A tryptophan on a strand, in a site otherwise rich in loop arginines, was the most distinctive residue of this target, bacterial ferrous iron transport protein A. The binder was a 69-residue minibinder with three helices.

Target sequence: MPEPSDATLGQLRGKQVVVRLRTADPDRTWDLNAELASNDHTWLQLRNPRAGQRTFAVRRDMVVDIEPGKSAAGAVAG

Starting binder: SPPERELRRIILRRADRLMRRLARIVKRHEDSPDAERVFQAAVARAIRFARRHDLDLQPVLNRLFDLVN

All structures and effects on binding described here came from computation, with no experiment behind them. Each variant was built on the best design so far, called the working design, and compared with it. Edits always refer to the binder.

Predicted binding under N62D was impaired. The asparagine, in helix 3, had rested against target R50. Aspartate added a salt bridge there and a hydrogen bond to target N48, while binder F39 and N69 each lost a packing contact. The charge pair apparently brought no net benefit.

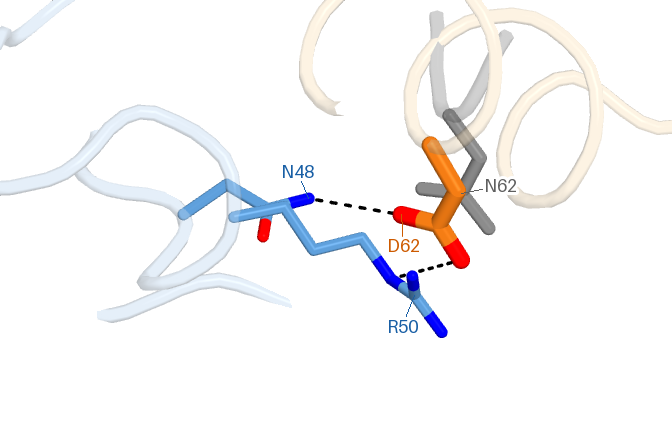
N62D beside target N48 and R50, with the old side chain gray, the new one orange and target residues blue. In every panel, a dashed line is a polar contact in that particular model; a bond that most other predictions lack is treated as absent in the text.

R51W+N62D left modelled binding flat. In helix 2, R51 had touched only target W30, whereas tryptophan also covered target T23 and A24. Since N62D alone had been unfavorable, the broad ring probably offset its cost. The starting design was kept.

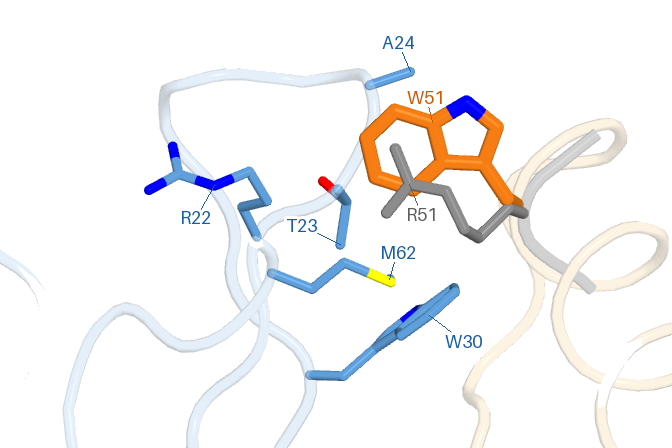
R51W with target R22, T23, A24, W30 and M62.

Computed binding strength for the E30D variant seemed higher. The helix 1 glutamate had only grazed target R54, but aspartate formed a salt bridge with it. The charge was unchanged, so better placement of the carboxylate was the likely benefit. This became the working design.

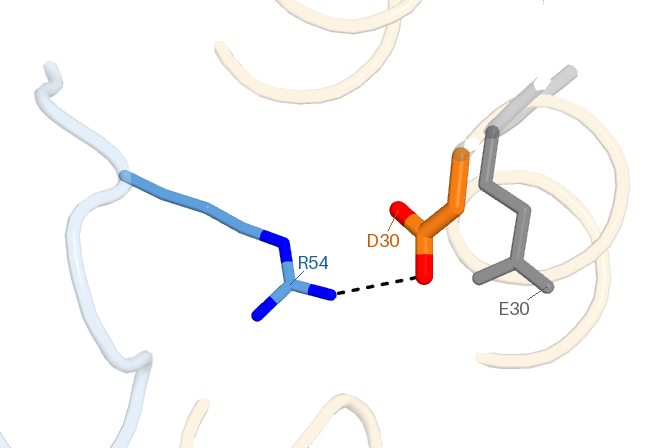
E30D and target R54.

Binding under F65D was predicted to be severely impaired. The helix 3 phenylalanine had lain against target N48, R50, A51 and F56. Aspartate hydrogen-bonded to N48 but lost F56, suggesting that a small charged group could not replace a ring in this partly nonpolar pocket.

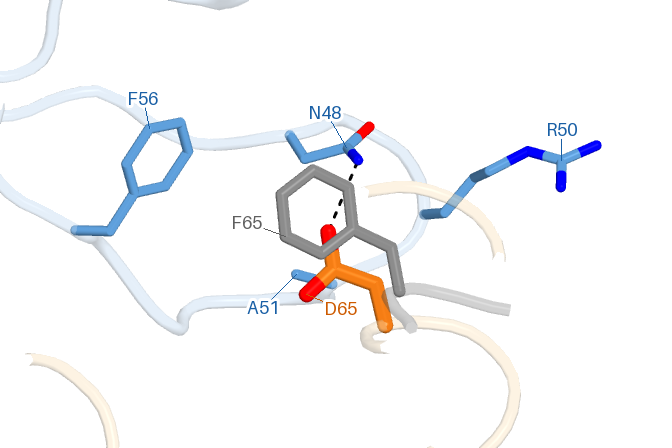
F65D among target N48, R50, A51 and F56.

L7R+R51W sent predicted binding up. Position 7, in helix 1, made no lasting target contact with either side chain. W51 spread over target T23, A24, W30 and M62, and binder A50 also met W30. The wider packing was a plausible cause, although this variant did not separate the edits. Both were carried forward.

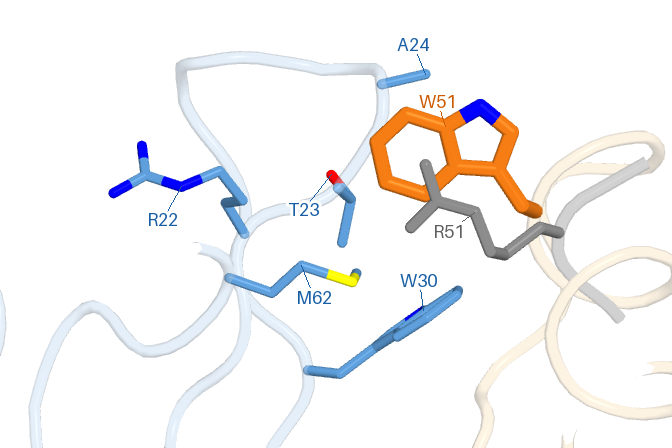
R51W against target R22, T23, A24, W30 and M62.

Modelled binding strength for D56V+D66E came out much lower. Valine in the loop before helix 3 gave up a salt bridge to target R28 and merely brushed target W30. Glutamate at 66, in helix 3, kept the bridge to target R50. The lost charge pair was the more obvious suspect, but neither edit was tried alone.

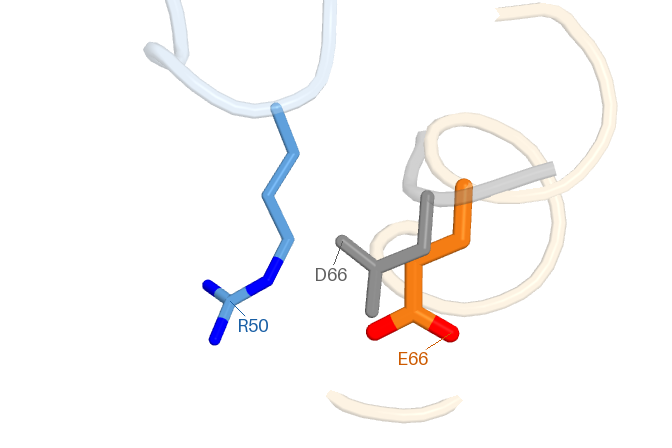
D66E and target R50.

Under the reversal D30E, computed binding was impaired. The salt bridge to target R54 dwindled to a glancing contact, and binder V68 lost its backbone hydrogen bond to the same arginine. This supported the inference that position 30 helped when it held R54 steadily.

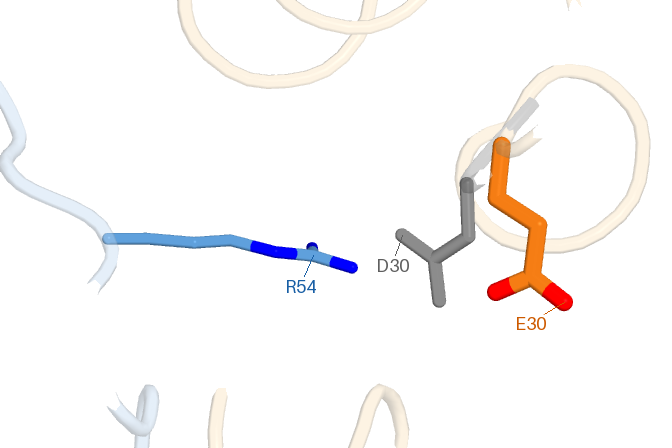
D30E and target R54.

W51Y+V68A brought predicted binding down. Tyrosine kept target T23, W30 and M62 but missed A24. Near the end of helix 3, alanine lost valine's packing on target A51 and its backbone hydrogen bond to target R54. Both side chains shrank, and either loss of coverage could have mattered.

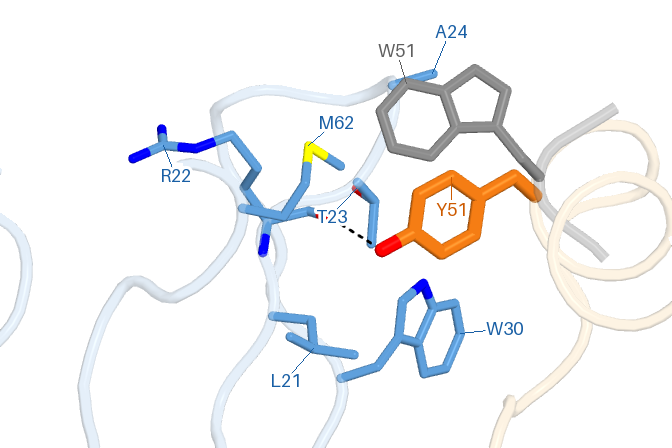
W51Y with target L21, R22, T23, A24, W30 and M62.

For P33G+A44D, modelled binding strength was far higher. Neither position, 33 in the loop after helix 1 or 44 in helix 2, contacted the target steadily before or after. Binder Q40 gained packing on target A57 and lost a hydrogen bond to target Q45, but the contacts did not explain so large a gain. Both edits joined the working design.

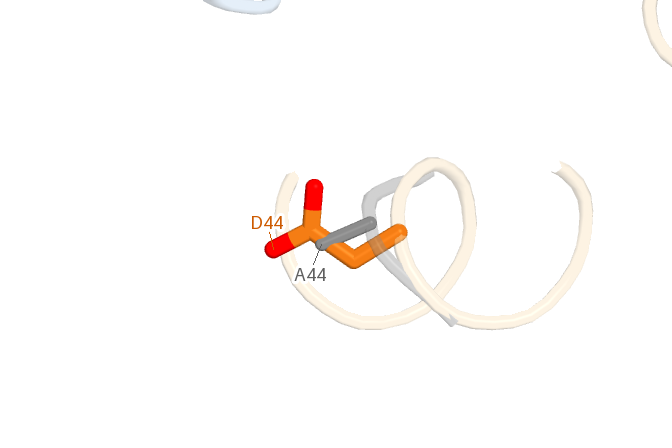
A44D, with no target residue near enough to be drawn.

Expected binding under L55A+F65M was impaired. Alanine in the loop before helix 3 kept the hydrogen bond to target W30, which needed only the backbone, and methionine retained all of F65's partners. However, binder I47 lost target W30 and binder F39 lost target A51. The less bulky side chains may have loosened the surrounding packing.

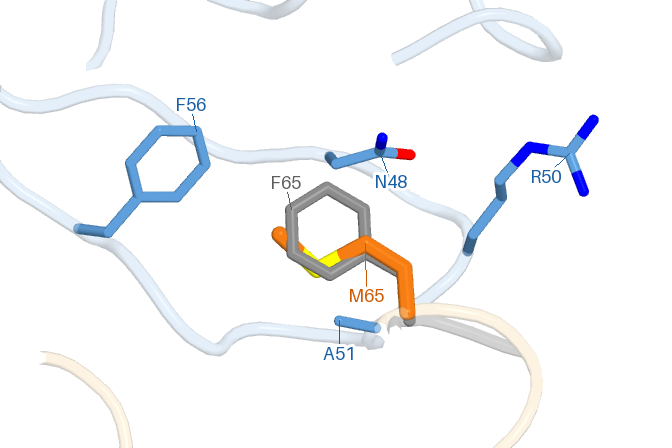
F65M among target N48, R50, A51 and F56.

V68L+N69Q, at the binder's C-terminus, left computed binding flat. Leucine still leaned on target R54 but lost the backbone hydrogen bond and the contact with target A51. Glutamine traded packing on target R50 and A51 for a hydrogen bond to the R50 backbone. The changes may have balanced, and the working design stayed as it was.

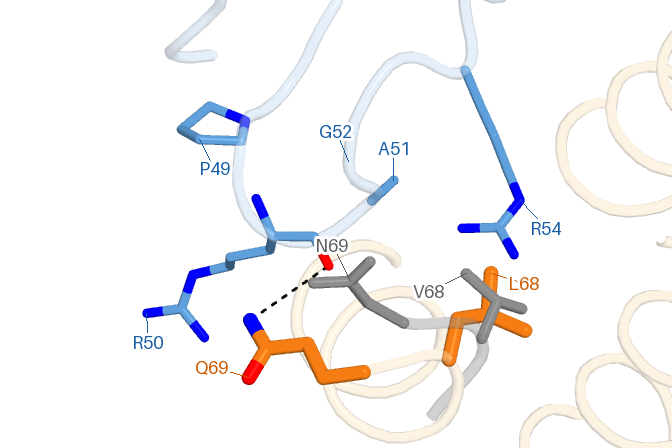
V68L and N69Q beside target P49, R50, A51, G52 and R54.

Predicted binding strength for the Q40I variant was much lower. In helix 2, glutamine had packed against target F56 and A57 and hydrogen-bonded to the A57 backbone. Isoleucine kept only F56. Exposed backbone on a strand offers polar partners, so losing the side-chain amide probably mattered.

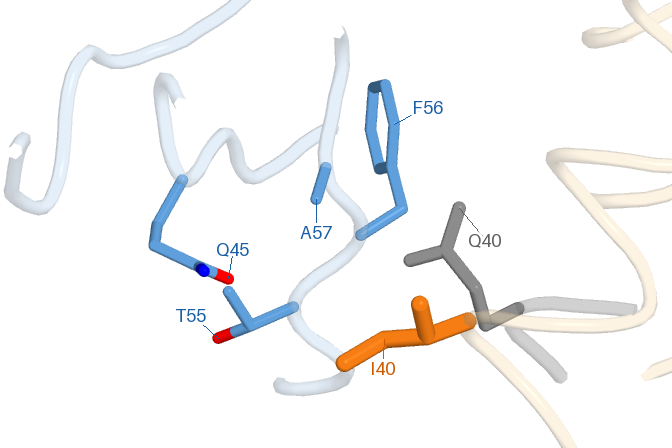
Q40I with target Q45, T55, F56 and A57.

Modelled binding under E36R+L57F was badly impaired. Arginine in helix 2 replaced a faint contact with target T55 by a hydrogen bond to target Q45. Phenylalanine in helix 3 kept leucine's contact with target W30 and reached target L21, but binder I47 and A50 both lost W30. The ring may have crowded them, though the arginine could also have contributed.

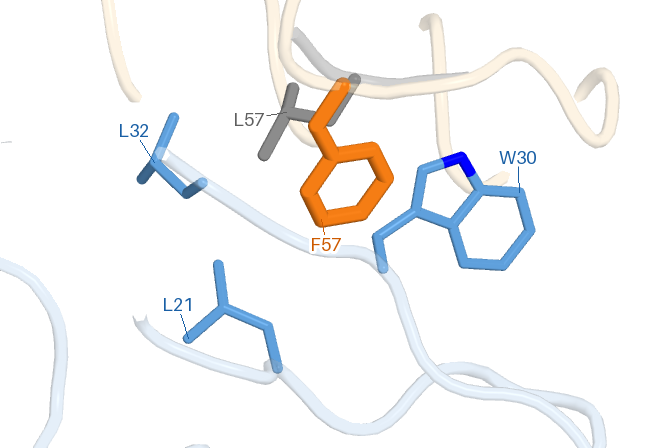
L57F with target L21, W30 and L32.

With W51R+N62D, predicted binding went down. Arginine touched target W30 alone, giving up T23 and A24, while aspartate exchanged a hydrogen bond to target R50 for a salt bridge. Both changes agreed with the earlier suggestions that 51 favored tryptophan and 62 favored the neutral amide.

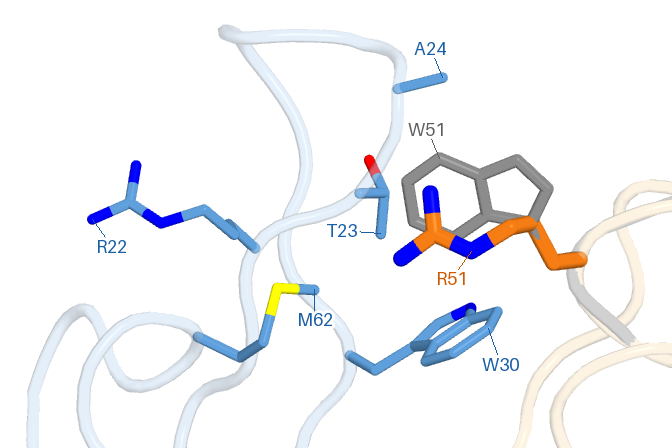
W51R with target R22, T23, A24, W30 and M62.

Computed binding strength for D30Q seemed level with the working design, which kept its aspartate. A hydrogen bond to target R54 replaced the salt bridge. Glutamine is neutral and as long as glutamate, so a steady polar contact apparently counted for more than charge or length alone.

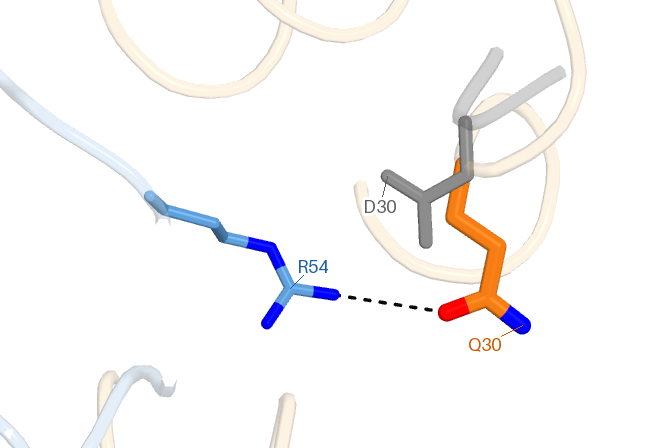
D30Q and target R54.

Predicted binding under L57R was greatly impaired. Arginine still met target W30 and added a hydrogen bond to the backbone of target R22, but binder L55 lost its backbone hydrogen bond to W30. A long, charged side chain probably disturbed the close fit that leucine had allowed.

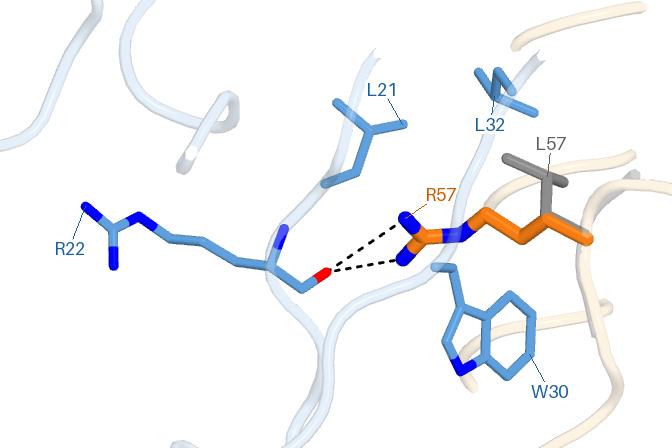
L57R with target L21, R22, W30 and L32.

D30Q+F39M sent modelled binding sharply down. In helix 2, F39 had spanned target A51, R54, T55 and F56, but methionine kept only R54, which Q30 now scarcely reached. Because D30Q alone had been tolerated, the loss of the ring was the likely cause, perhaps compounded by the glutamine.

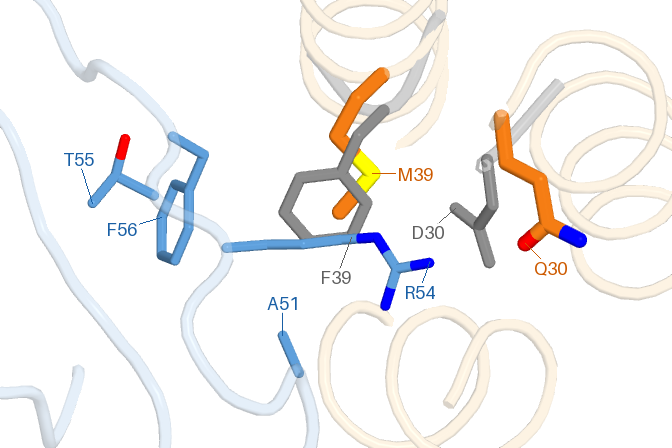
F39M and D30Q with target A51, R54, T55 and F56.

For F39T+Q40M, computed binding strength was far lower. The complex could not be modelled reliably, so no new contacts could be read. The edits removed both the ring beside target F56 and the amide that had bonded to the target A57 backbone, and their effects could not be separated.

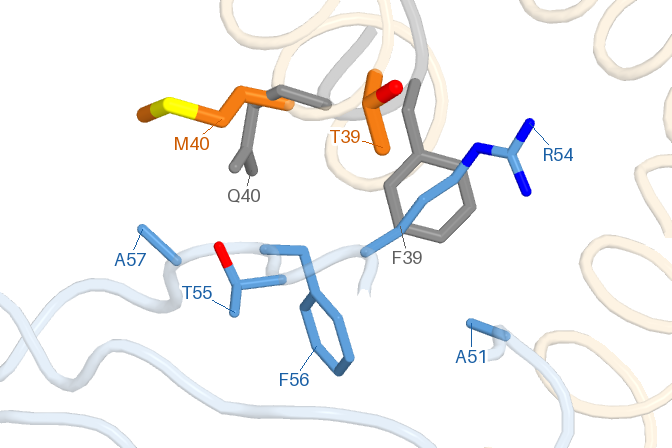
F39T and Q40M with target A51, R54, T55, F56 and A57.

Under V43P+L57I, predicted binding was strongly impaired, and the binder's placement was again uncertain. V43 had touched target F56, and L57 target W30. Proline may have distorted helix 2, and isoleucine's branch near the backbone may have fitted poorly in helix 3, but neither was isolated.

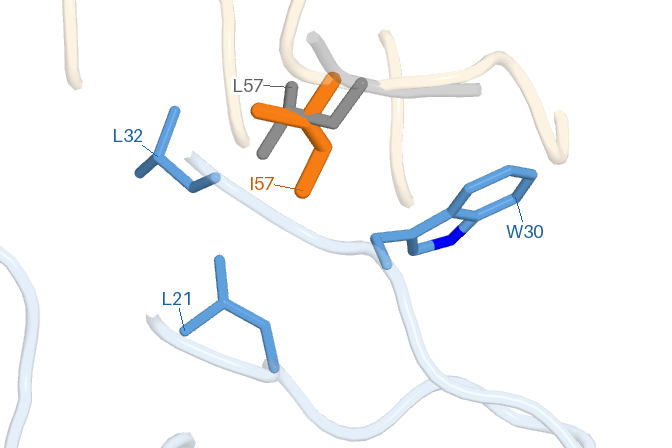
L57I with target L21, W30 and L32.

The best design overall was therefore the one reached with P33G+A44D, which also carried L7R+E30D+R51W. It was predicted to bind far better than the start, and its interface was modelled with confidence.

Final binder: SPPERERRRIILRRADRLMRRLARIVKRHDDSGDAERVFQAAVDRAIRFAWRHDLDLQPVLNRLFDLVN

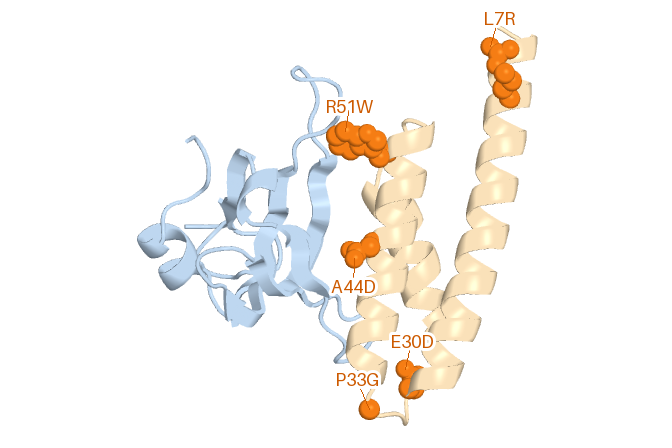
The final complex, with the target pale blue, the binder pale orange and side chains that differ from the start as orange spheres.

The predictions favored close packing around two aromatic residues of the target. Target W30 was covered by binder I47, A50, W51 and L57 and held by a backbone hydrogen bond from binder L55, with a broad ring preferred at 51 and leucine at 57. Target F56 and the neighboring loop favored phenylalanines at binder 39 and 65, accompanied by V43 and V68. Between these patches, binder Q58 and L61 lay on target L32.

Polar groups were favored where they were well placed: glutamine at binder 40 for the target A57 backbone, aspartate or glutamine at 30 for target R54, and neutral asparagine at 62 for target R50. Binder D54 and D66 paired with target R28 and R50, and the variant that removed D56 fared poorly. G33 and D44 were favored as a pair, for reasons the contacts left open. The predictions argued against shrinking the aromatic side chains, putting charge at 57 or 65, making 40 nonpolar, and assuming that another salt bridge would help.